# A nanobody against a YciI family protein

The target is a YciI family protein from Planomicrobium okeanokoites. Its site combines a helical surface, part hydrophobic and part charged, with neighbouring strands and loops.

Target sequence: MKYLCLGYYNKEKMDALPTEEVEGIMLECQTHIKNLYSSSNVLMDVGISQEVHRLKRVNGEIQTESGMPNQLEKVIGSAFILEAENMDKAIQIASLHPTVQVKRGEQLGWEIEIFAIDSFDLKE

Starting nanobody: EVQLVESGGGLVQAGESLRLSCAASGSTIGGWFIGWYRQPPGKQREGVAAIIGYDRIKYAESVKGRFAISKANAKNTVYLQMNSLRPEDTAVYYCKVWERYQFYWGQGTQVTVSS

This is the structural model for those sequences.
């Protein structure tokens, strides 16, 4: 079965860090991502640009806008897809991810949400 | 693979301006960290300017008010506008990006400021 994993952070807390601390945390993430990738269960891992483009229907018309995320307390920072037998296994594998392995993340609002994927269809 | 190519360096006189460009290929530069660094002759590489996250811009004290970092997402390019250049700004300038859980560096471009 496939699982969608979304990693989040708190923007204000991350923005409060000195630049050198941010770089150090990023380097720490490298170690943990290597451990996750050695499990061979990651099917896809995407980096996400921070600029958001939103589309919604307003008064019968599709409206678009761009800018920062609407919620700054819980901003998507990463997304990846796992292959696992069940949710318990998916949780074990996702627990290797830097988002929950880097201890500093506890003060920075880092967390992962894991969703079972109901349908998976790659179109040409 | 992510590749970064700096350009726009050269020899200029004190007080003049230069605009450095860093063109990225192999990935879209929309990540968490984009920065400019420099290595003066005989010294260690030091931070100059960075864009962190969406909108946090940071400058070294020695360049505040003179340098401006920006990016053009449509061109996948990061810029460093350098005004009121001083001889102490002489260095090899490097761009640095965070992508796919790695930092990538360009090869560097030389800036030489004569008095």
């Amino acid at each position: 079965m496939k699982y969608l994993c979304l990693g989040y952070y708190n923007k204000e807390k991350m923005d409060a860090l000195p630049t050198e601390e941010v770089e150090g945390i990023m380097l720490e993430c490298q170690t943990h991502i290597k451990n996750l990738y050695s499990s061979s269960n990651v099917l896809m891992d995407v980096g996400i640009s921070q600029e958001v483009h939103r589309l919604k229907r307003v008064n019968g018309e599709i409206q678009t806008e761009s800018g920062m995320p609407n919620q700054l307390e819980k901003v998507i920072g990463s997304a990846f897809i796992l292959e696992a037998e069940n949710m318990d296994k998916a949780i074990q594998i996702a627990s290797l991810h830097p988002t929950v392995q880097v201890k500093r993340g506890e003060q920075l609002g880092w967390e992962i949400e894991i969703f079972a994927i109901d349908s998976f269809d790659l179109k040409e | 693979e992510v590749q970064l190519v700096e350009s726009g360096g050269g020899l200029v006189q004190a007080g003049e301006s230069l605009r450095l460009s860093c063109a990225a290929s192999g990935s879209t530069i929309g990540g968490w960290f984009i920065g400019w660094y420099r290595q003066p002759p005989g010294k260690q590489r030091e931070g100059v300017a960075a864009i962190i996250g969406y909108d946090r811009i940071k400058y070294a004290e020695s360049v505040k008010g003179r340098f401006a970092i920006s990016k053009a997402n449509a061109k996948n390019t990061v810029y460093l506008q350098m005004n009121s250049l001083r001889p102490e700004d002489t260095a090899v300038y490097y761009c640095k990006v965070w992508e796919r859980y790695q930092f990538y560096w360009g090869q560097g471009t030389q800036v030489t400021v004569s008095s």

Every complex here is modelled, and every binding outcome is predicted rather than measured. Numbering runs sequentially along each chain, without an antibody scheme. Each round edits the running best, initially the starting nanobody.

## CDR3 and CDR2

Round 1 is Y101S. In CDR3, Y101 lies against target C29 and I33, hydrogen-bonding to target H97 and, through its backbone, to target Q30. The predicted consequence for complex formation is a loss. Serine keeps only the I33 contact, probably being too short to span this patch.

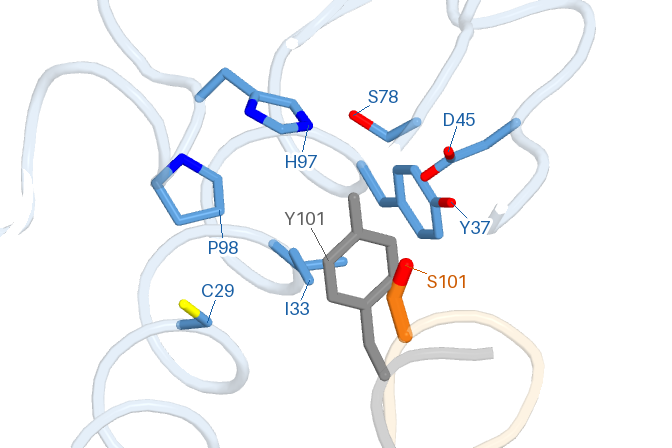
Y101S beside target C29, I33 and H97, with the old side chain gray, the new orange and target residues blue. Dashes in these pictures mark polar contacts in a single prediction; a bond that most other predictions lack is treated as absent in the text.

Round 2 is Y54H+F103L. CDR2's Y54 touches target Q50, E51 and M68, while CDR3's F103 covers target E23, M26 and L27. Predicted binding goes down. Histidine retains only Q50 and leucine merely grazes target Q30, so lost packing at either position could be responsible.

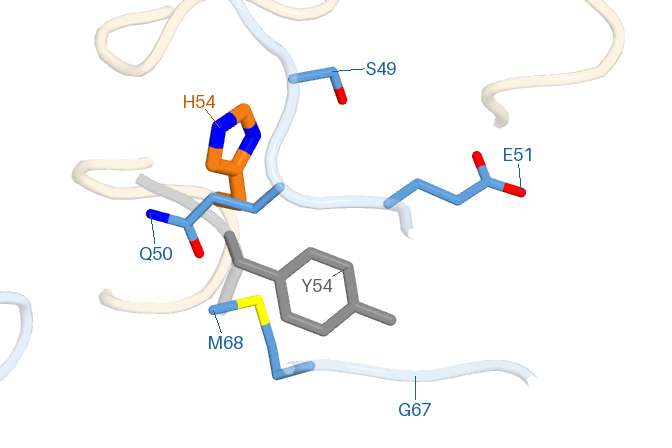
Y54H near target Q50, E51 and M68.

Round 3, Y54L, replaces the same tyrosine against target Q50, E51 and M68. In this binder it has essentially no effect on modelled binding. Leucine reaches the same partners, suggesting that the ring is dispensable. The running best keeps tyrosine.

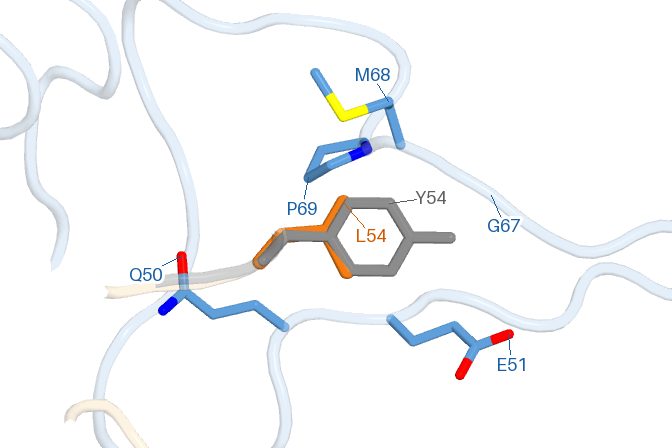
Y54L beside target Q50, E51 and M68.

Round 4, I52N+Y54L, repeats that edit and also changes CDR2's I52, which rests on target T19 and V22. The model estimates that binding is greatly diminished. No reliable pose emerges. Since Y54L alone is neutral, the likely cause is a polar amide where a hydrophobic side chain sat.

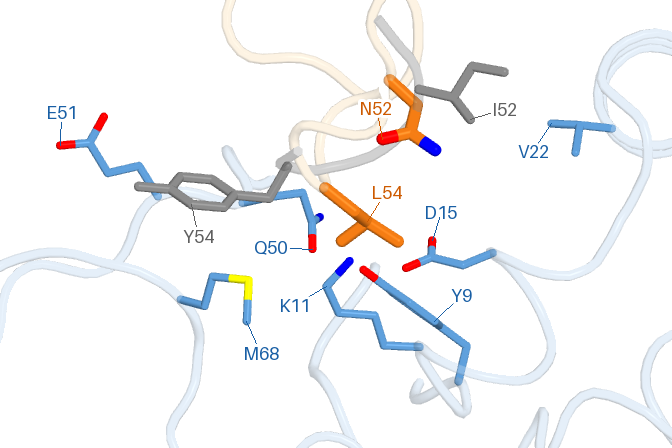
I52N+Y54L overlaid on the earlier pose, near target V22, Q50 and M68.

## The framework and the helical surface

Round 5, K96Q, changes the lysine at the base of CDR3 that forms a salt bridge with target E23. The computed result is a loss of binding. Glutamine finds no stable partner, which suggests that the charge pairing matters.

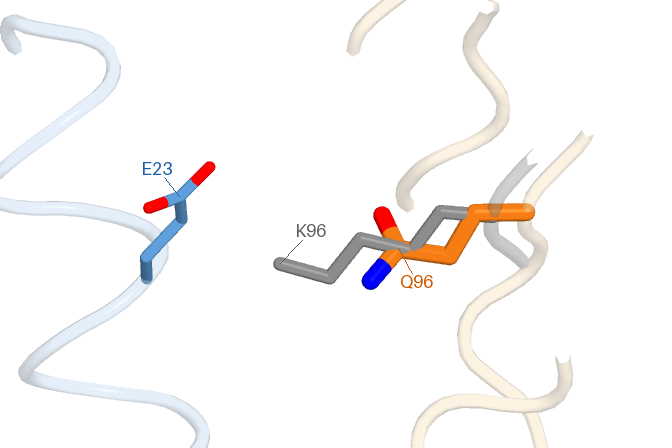
K96Q opposite target E23.

Round 6 is F33M+Y101D. CDR1's F33 sits on target T19, E23 and M26, and Y101 on the patch around target I33. Predicted binding drops steeply. Methionine keeps its predecessor's partners, while aspartate loses target C29 and H97 and approaches target D45. Repulsion is plausible, though neither edit is tested alone.

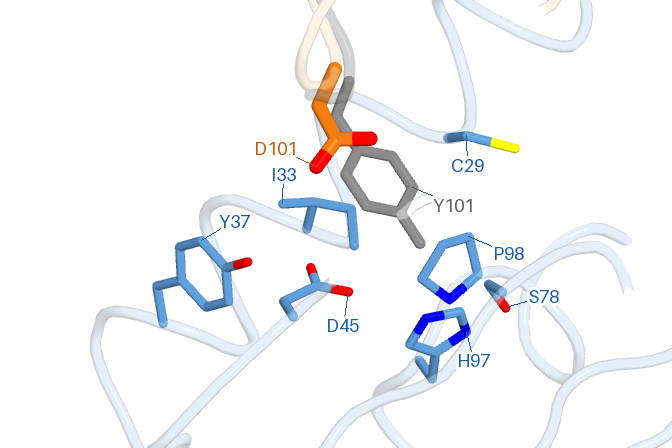
Y101D among target I33, D45 and H97.

## CDR2 and its neighbours

Round 7 is D55Y. D55 forms a salt bridge with target K11 but also lies near the like-charged target D15. The edit leaves modelled binding about the same and is not kept. Tyrosine hydrogen-bonds to target K11 and Q50 and touches target M68, while binder Y54 trades its former contacts for target S49. Gains and losses may cancel.

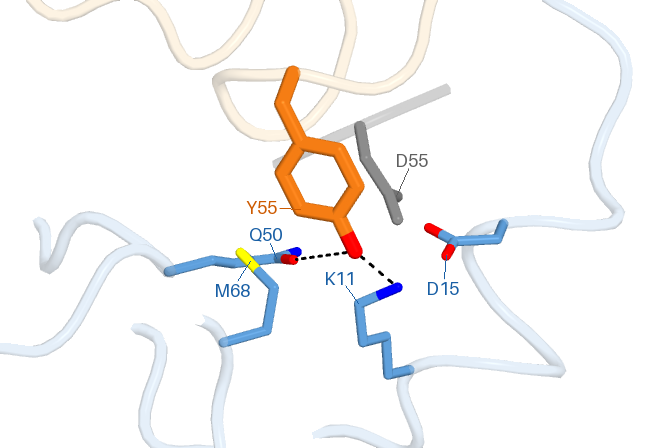
D55Y with target K11, D15, Q50 and M68.

Round 8, Y54K, puts a charge where tyrosine meets target Q50, E51 and M68. The model estimates weaker binding. Lysine only brushes Q50, and binder D55 loses its bridge to target K11. The added charge may disturb that neighbouring pair.

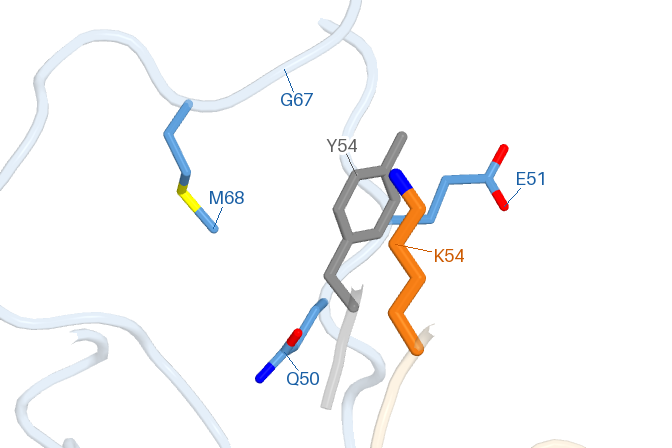
Y54K near target Q50, E51 and M68.

Round 9, I52L, reshapes the side chain resting on target T19 and V22. The prediction for complex formation is a gain, and this becomes the running best. Leucine keeps only T19, but the backbone of binder G53 now hydrogen-bonds to target Q50, and Y54 shifts from target E51 and M68 to S49. The benefit may come from reseating CDR2.

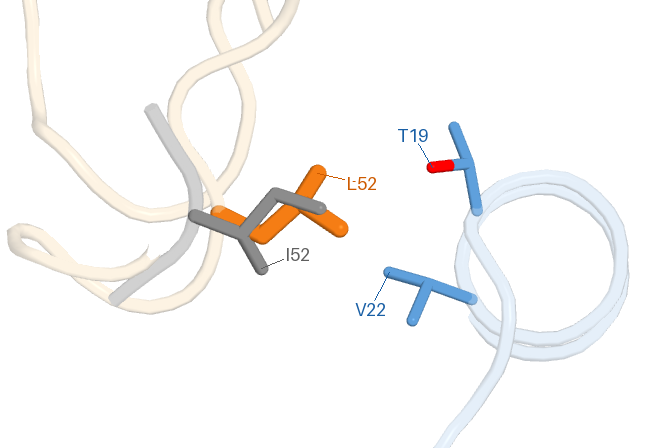
I52L beside target T19 and V22.

## Aromatics along the helical surface

Round 10, F33D, replaces the ring over target T19, E23 and M26. Predicted binding falls sharply. The complex has no dependable pose, presumably because a carboxylate both removes hydrophobic cover from M26 and repels E23.

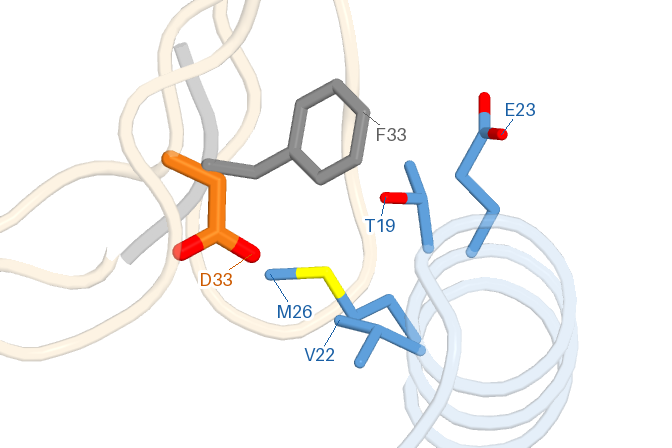
F33D overlaid on the earlier pose, by target T19, E23 and M26.

Round 11 is Y101F. In the running best, Y101 touches target C29 and I33 and makes its backbone bond to target Q30. Removing the hydroxyl impairs modelled binding. Phenylalanine keeps I33 and Q30 but loses C29. The hydroxyl may help seat the ring, although its bond to target H97 is already absent from this running best.

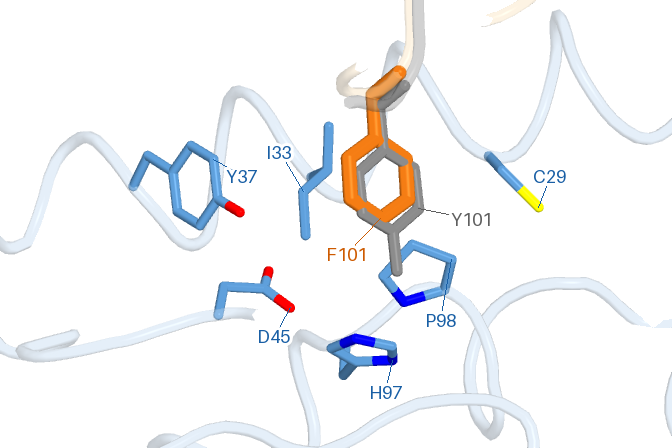
Y101F among target C29, I33 and H97.

Round 12, F103M, replaces the ring covering target E23, M26 and L27. The model estimates diminished binding. Like leucine earlier, methionine leaves that patch and only skims target Q30. A broad, flat side chain seems to fit better, and a new bond from binder Q102 to target Q30 does not compensate.

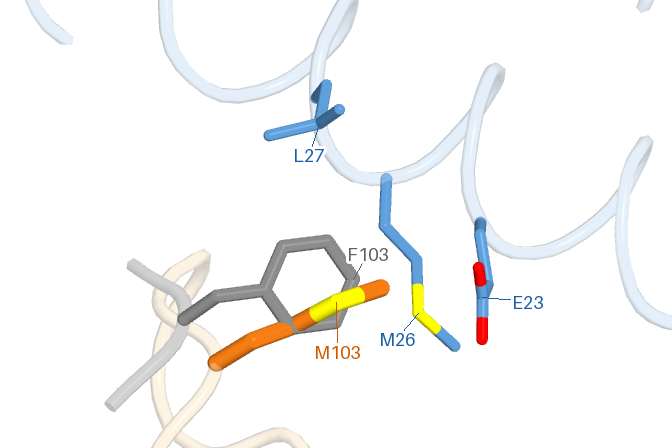
F103M beside target E23, M26 and L27.

## The CDR2 turn

Round 13, Y54G, removes a side chain that now contacts target S49 and Q50 and hydrogen-bonds to the backbone of target I48. The predicted consequence is a gain in binding, so Y54G joins I52L. Glycine hardly meets Q50, and binder G53 loses its bond there. However, the backbone of binder G30 bonds to target S49, while binder W32 bonds to target Y9 and reaches target V22. A smaller, more flexible turn probably lets CDR1 settle closer.

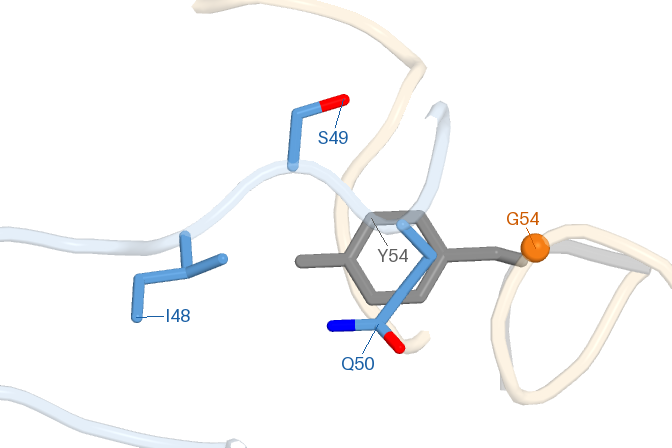
Y54G near target I48, S49 and Q50.

Round 14, G53R, changes the adjacent glycine, which just grazes target Q50. Computed binding goes far down. Arginine contacts target Y9, Q50 and the I48 backbone, but binder W32 loses its Y9 bond and its contact with target M14, and G30 releases target S49. The added bulk seems to unseat CDR1.

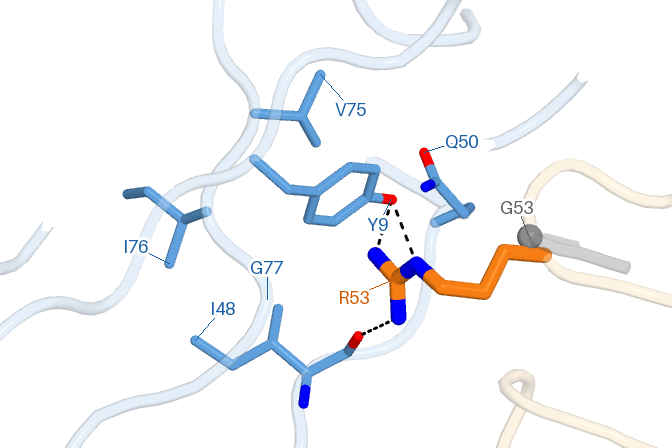
G53R among target Y9, I48 and Q50.

## Across the CDRs

Round 15 is Y101R. Here the tyrosine meets target C29, Q30 and I33, and again bonds to target H97. Introducing arginine severely impairs predicted binding. It keeps I33, forms a salt bridge with target D45 and bonds to the backbone of target V46, but gives up C29, Q30 and H97. Binder G30 and D55 also lose their bonds, so accommodating it may shift the whole nanobody.

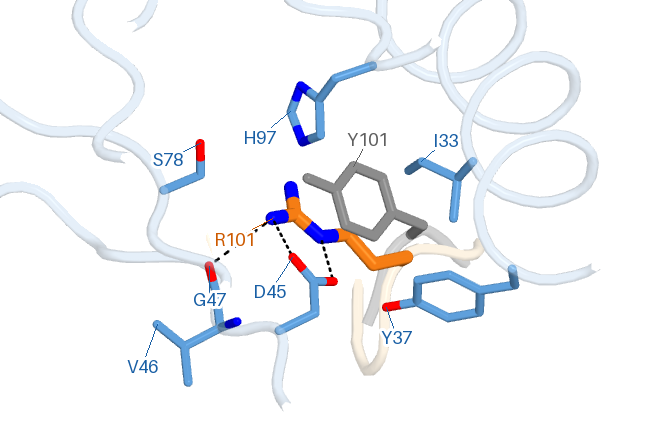
Y101R with target I33, D45, V46 and H97.

Round 16 is G30R+R56K. The G30 backbone bonds to target S49 and Q50. CDR2's R56 bonds to the backbone of target M14, D15 and L17 and leans on D15 and A16. The model estimates a boost in binding, and both edits are carried forward. R30 only brushes target S49 and E51, while K56 just rests against target D15. These sparser contacts do not explain the gain, and neither edit can be credited alone.

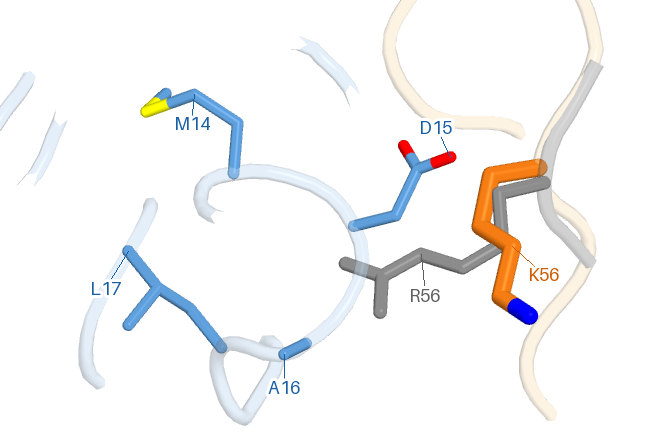
R56K beside target M14, D15, A16 and L17.

Round 17, D55L+Y101I, changes both the partner of target K11 and the ring on target C29 and I33. The predicted consequence is a large loss of binding. Leucine moves to target Q50 and E51, isoleucine exchanges target C29 for K34, and binder W32 and W98 both lose contacts. Given the earlier substitutions, Y101I is the likelier cause, but it is not isolated.

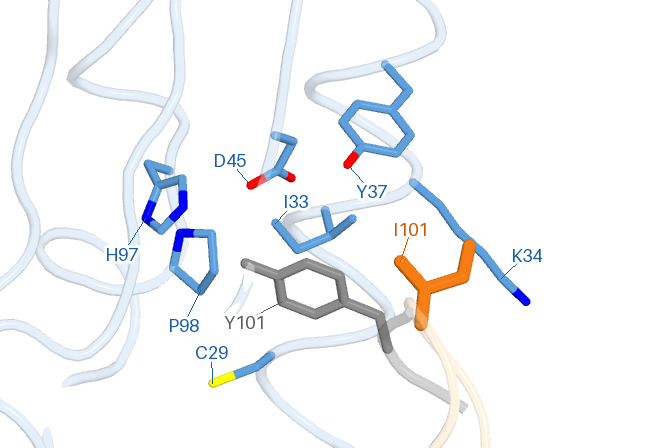
Y101I among target C29, I33 and K34.

Round 18, F33L, puts an aliphatic side chain where the ring meets target T19, E23 and M26. Predicted binding stays about level, and F33 remains. Leucine holds E23 and M26, binder L52 picks up T19, and R30 pairs with target E51. Hydrophobic bulk appears sufficient here.

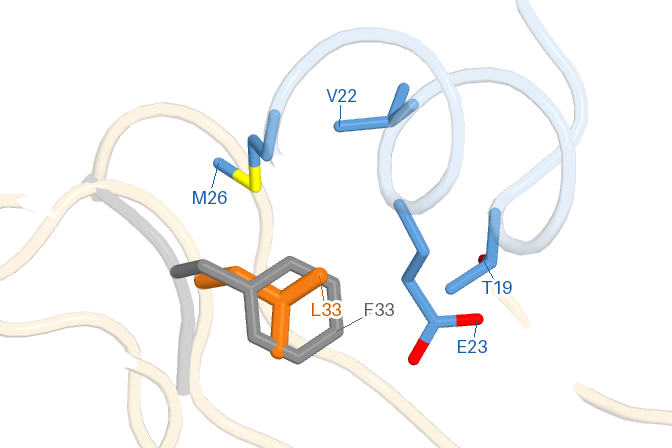
F33L beside target T19, E23 and M26.

## What this target wants

The overall best design is G30R+I52L+Y54G+R56K, predicted to bind far better than the start, with a confidently modelled interface.

Final sequence: EVQLVESGGGLVQAGESLRLSCAASGSTIRGWFIGWYRQPPGKQREGVAAILGGDKIKYAESVKGRFAISKANAKNTVYLQMNSLRPEDTAVYYCKVWERYQFYWGQGTQVTVSS

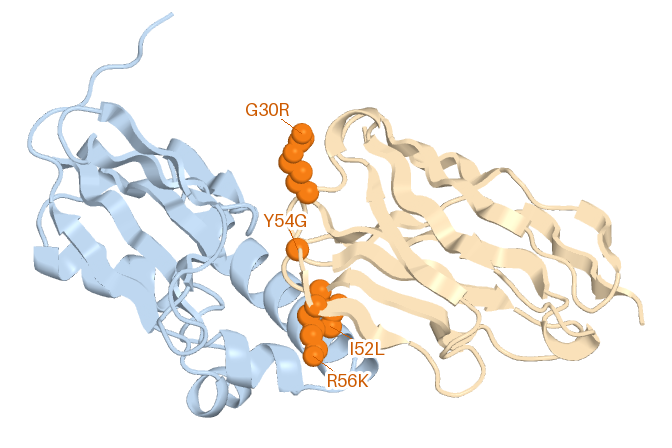
The final complex, with the target pale blue, the binder pale orange and side chains that differ from the start as orange spheres.

The predictions favor hydrophobic cover around target M26, supplied by binder W32, F33, W98 and F103. Position 33 accepts leucine, whereas 103 does best with its ring. Against target C29 and I33, tyrosine at 101 outperforms every replacement tried, even phenylalanine.

They also favor a positive charge at binder position 96 facing target E23, which binder Y37 hydrogen-bonds as well. In CDR2 they prefer leucine at 52 and glycines at 53 and 54, apparently leaving W32 free to engage target Y9. The salt bridge from binder D55 is replaceable, at least by tyrosine's contacts.

On the binder, the predictions argue against an acid at 33, lysine at 54, arginine at 53 or 101, and probably a polar residue at 52 or an acid at 101. New contacts alone are a poor guide, so judge each edit by what happens across the whole interface.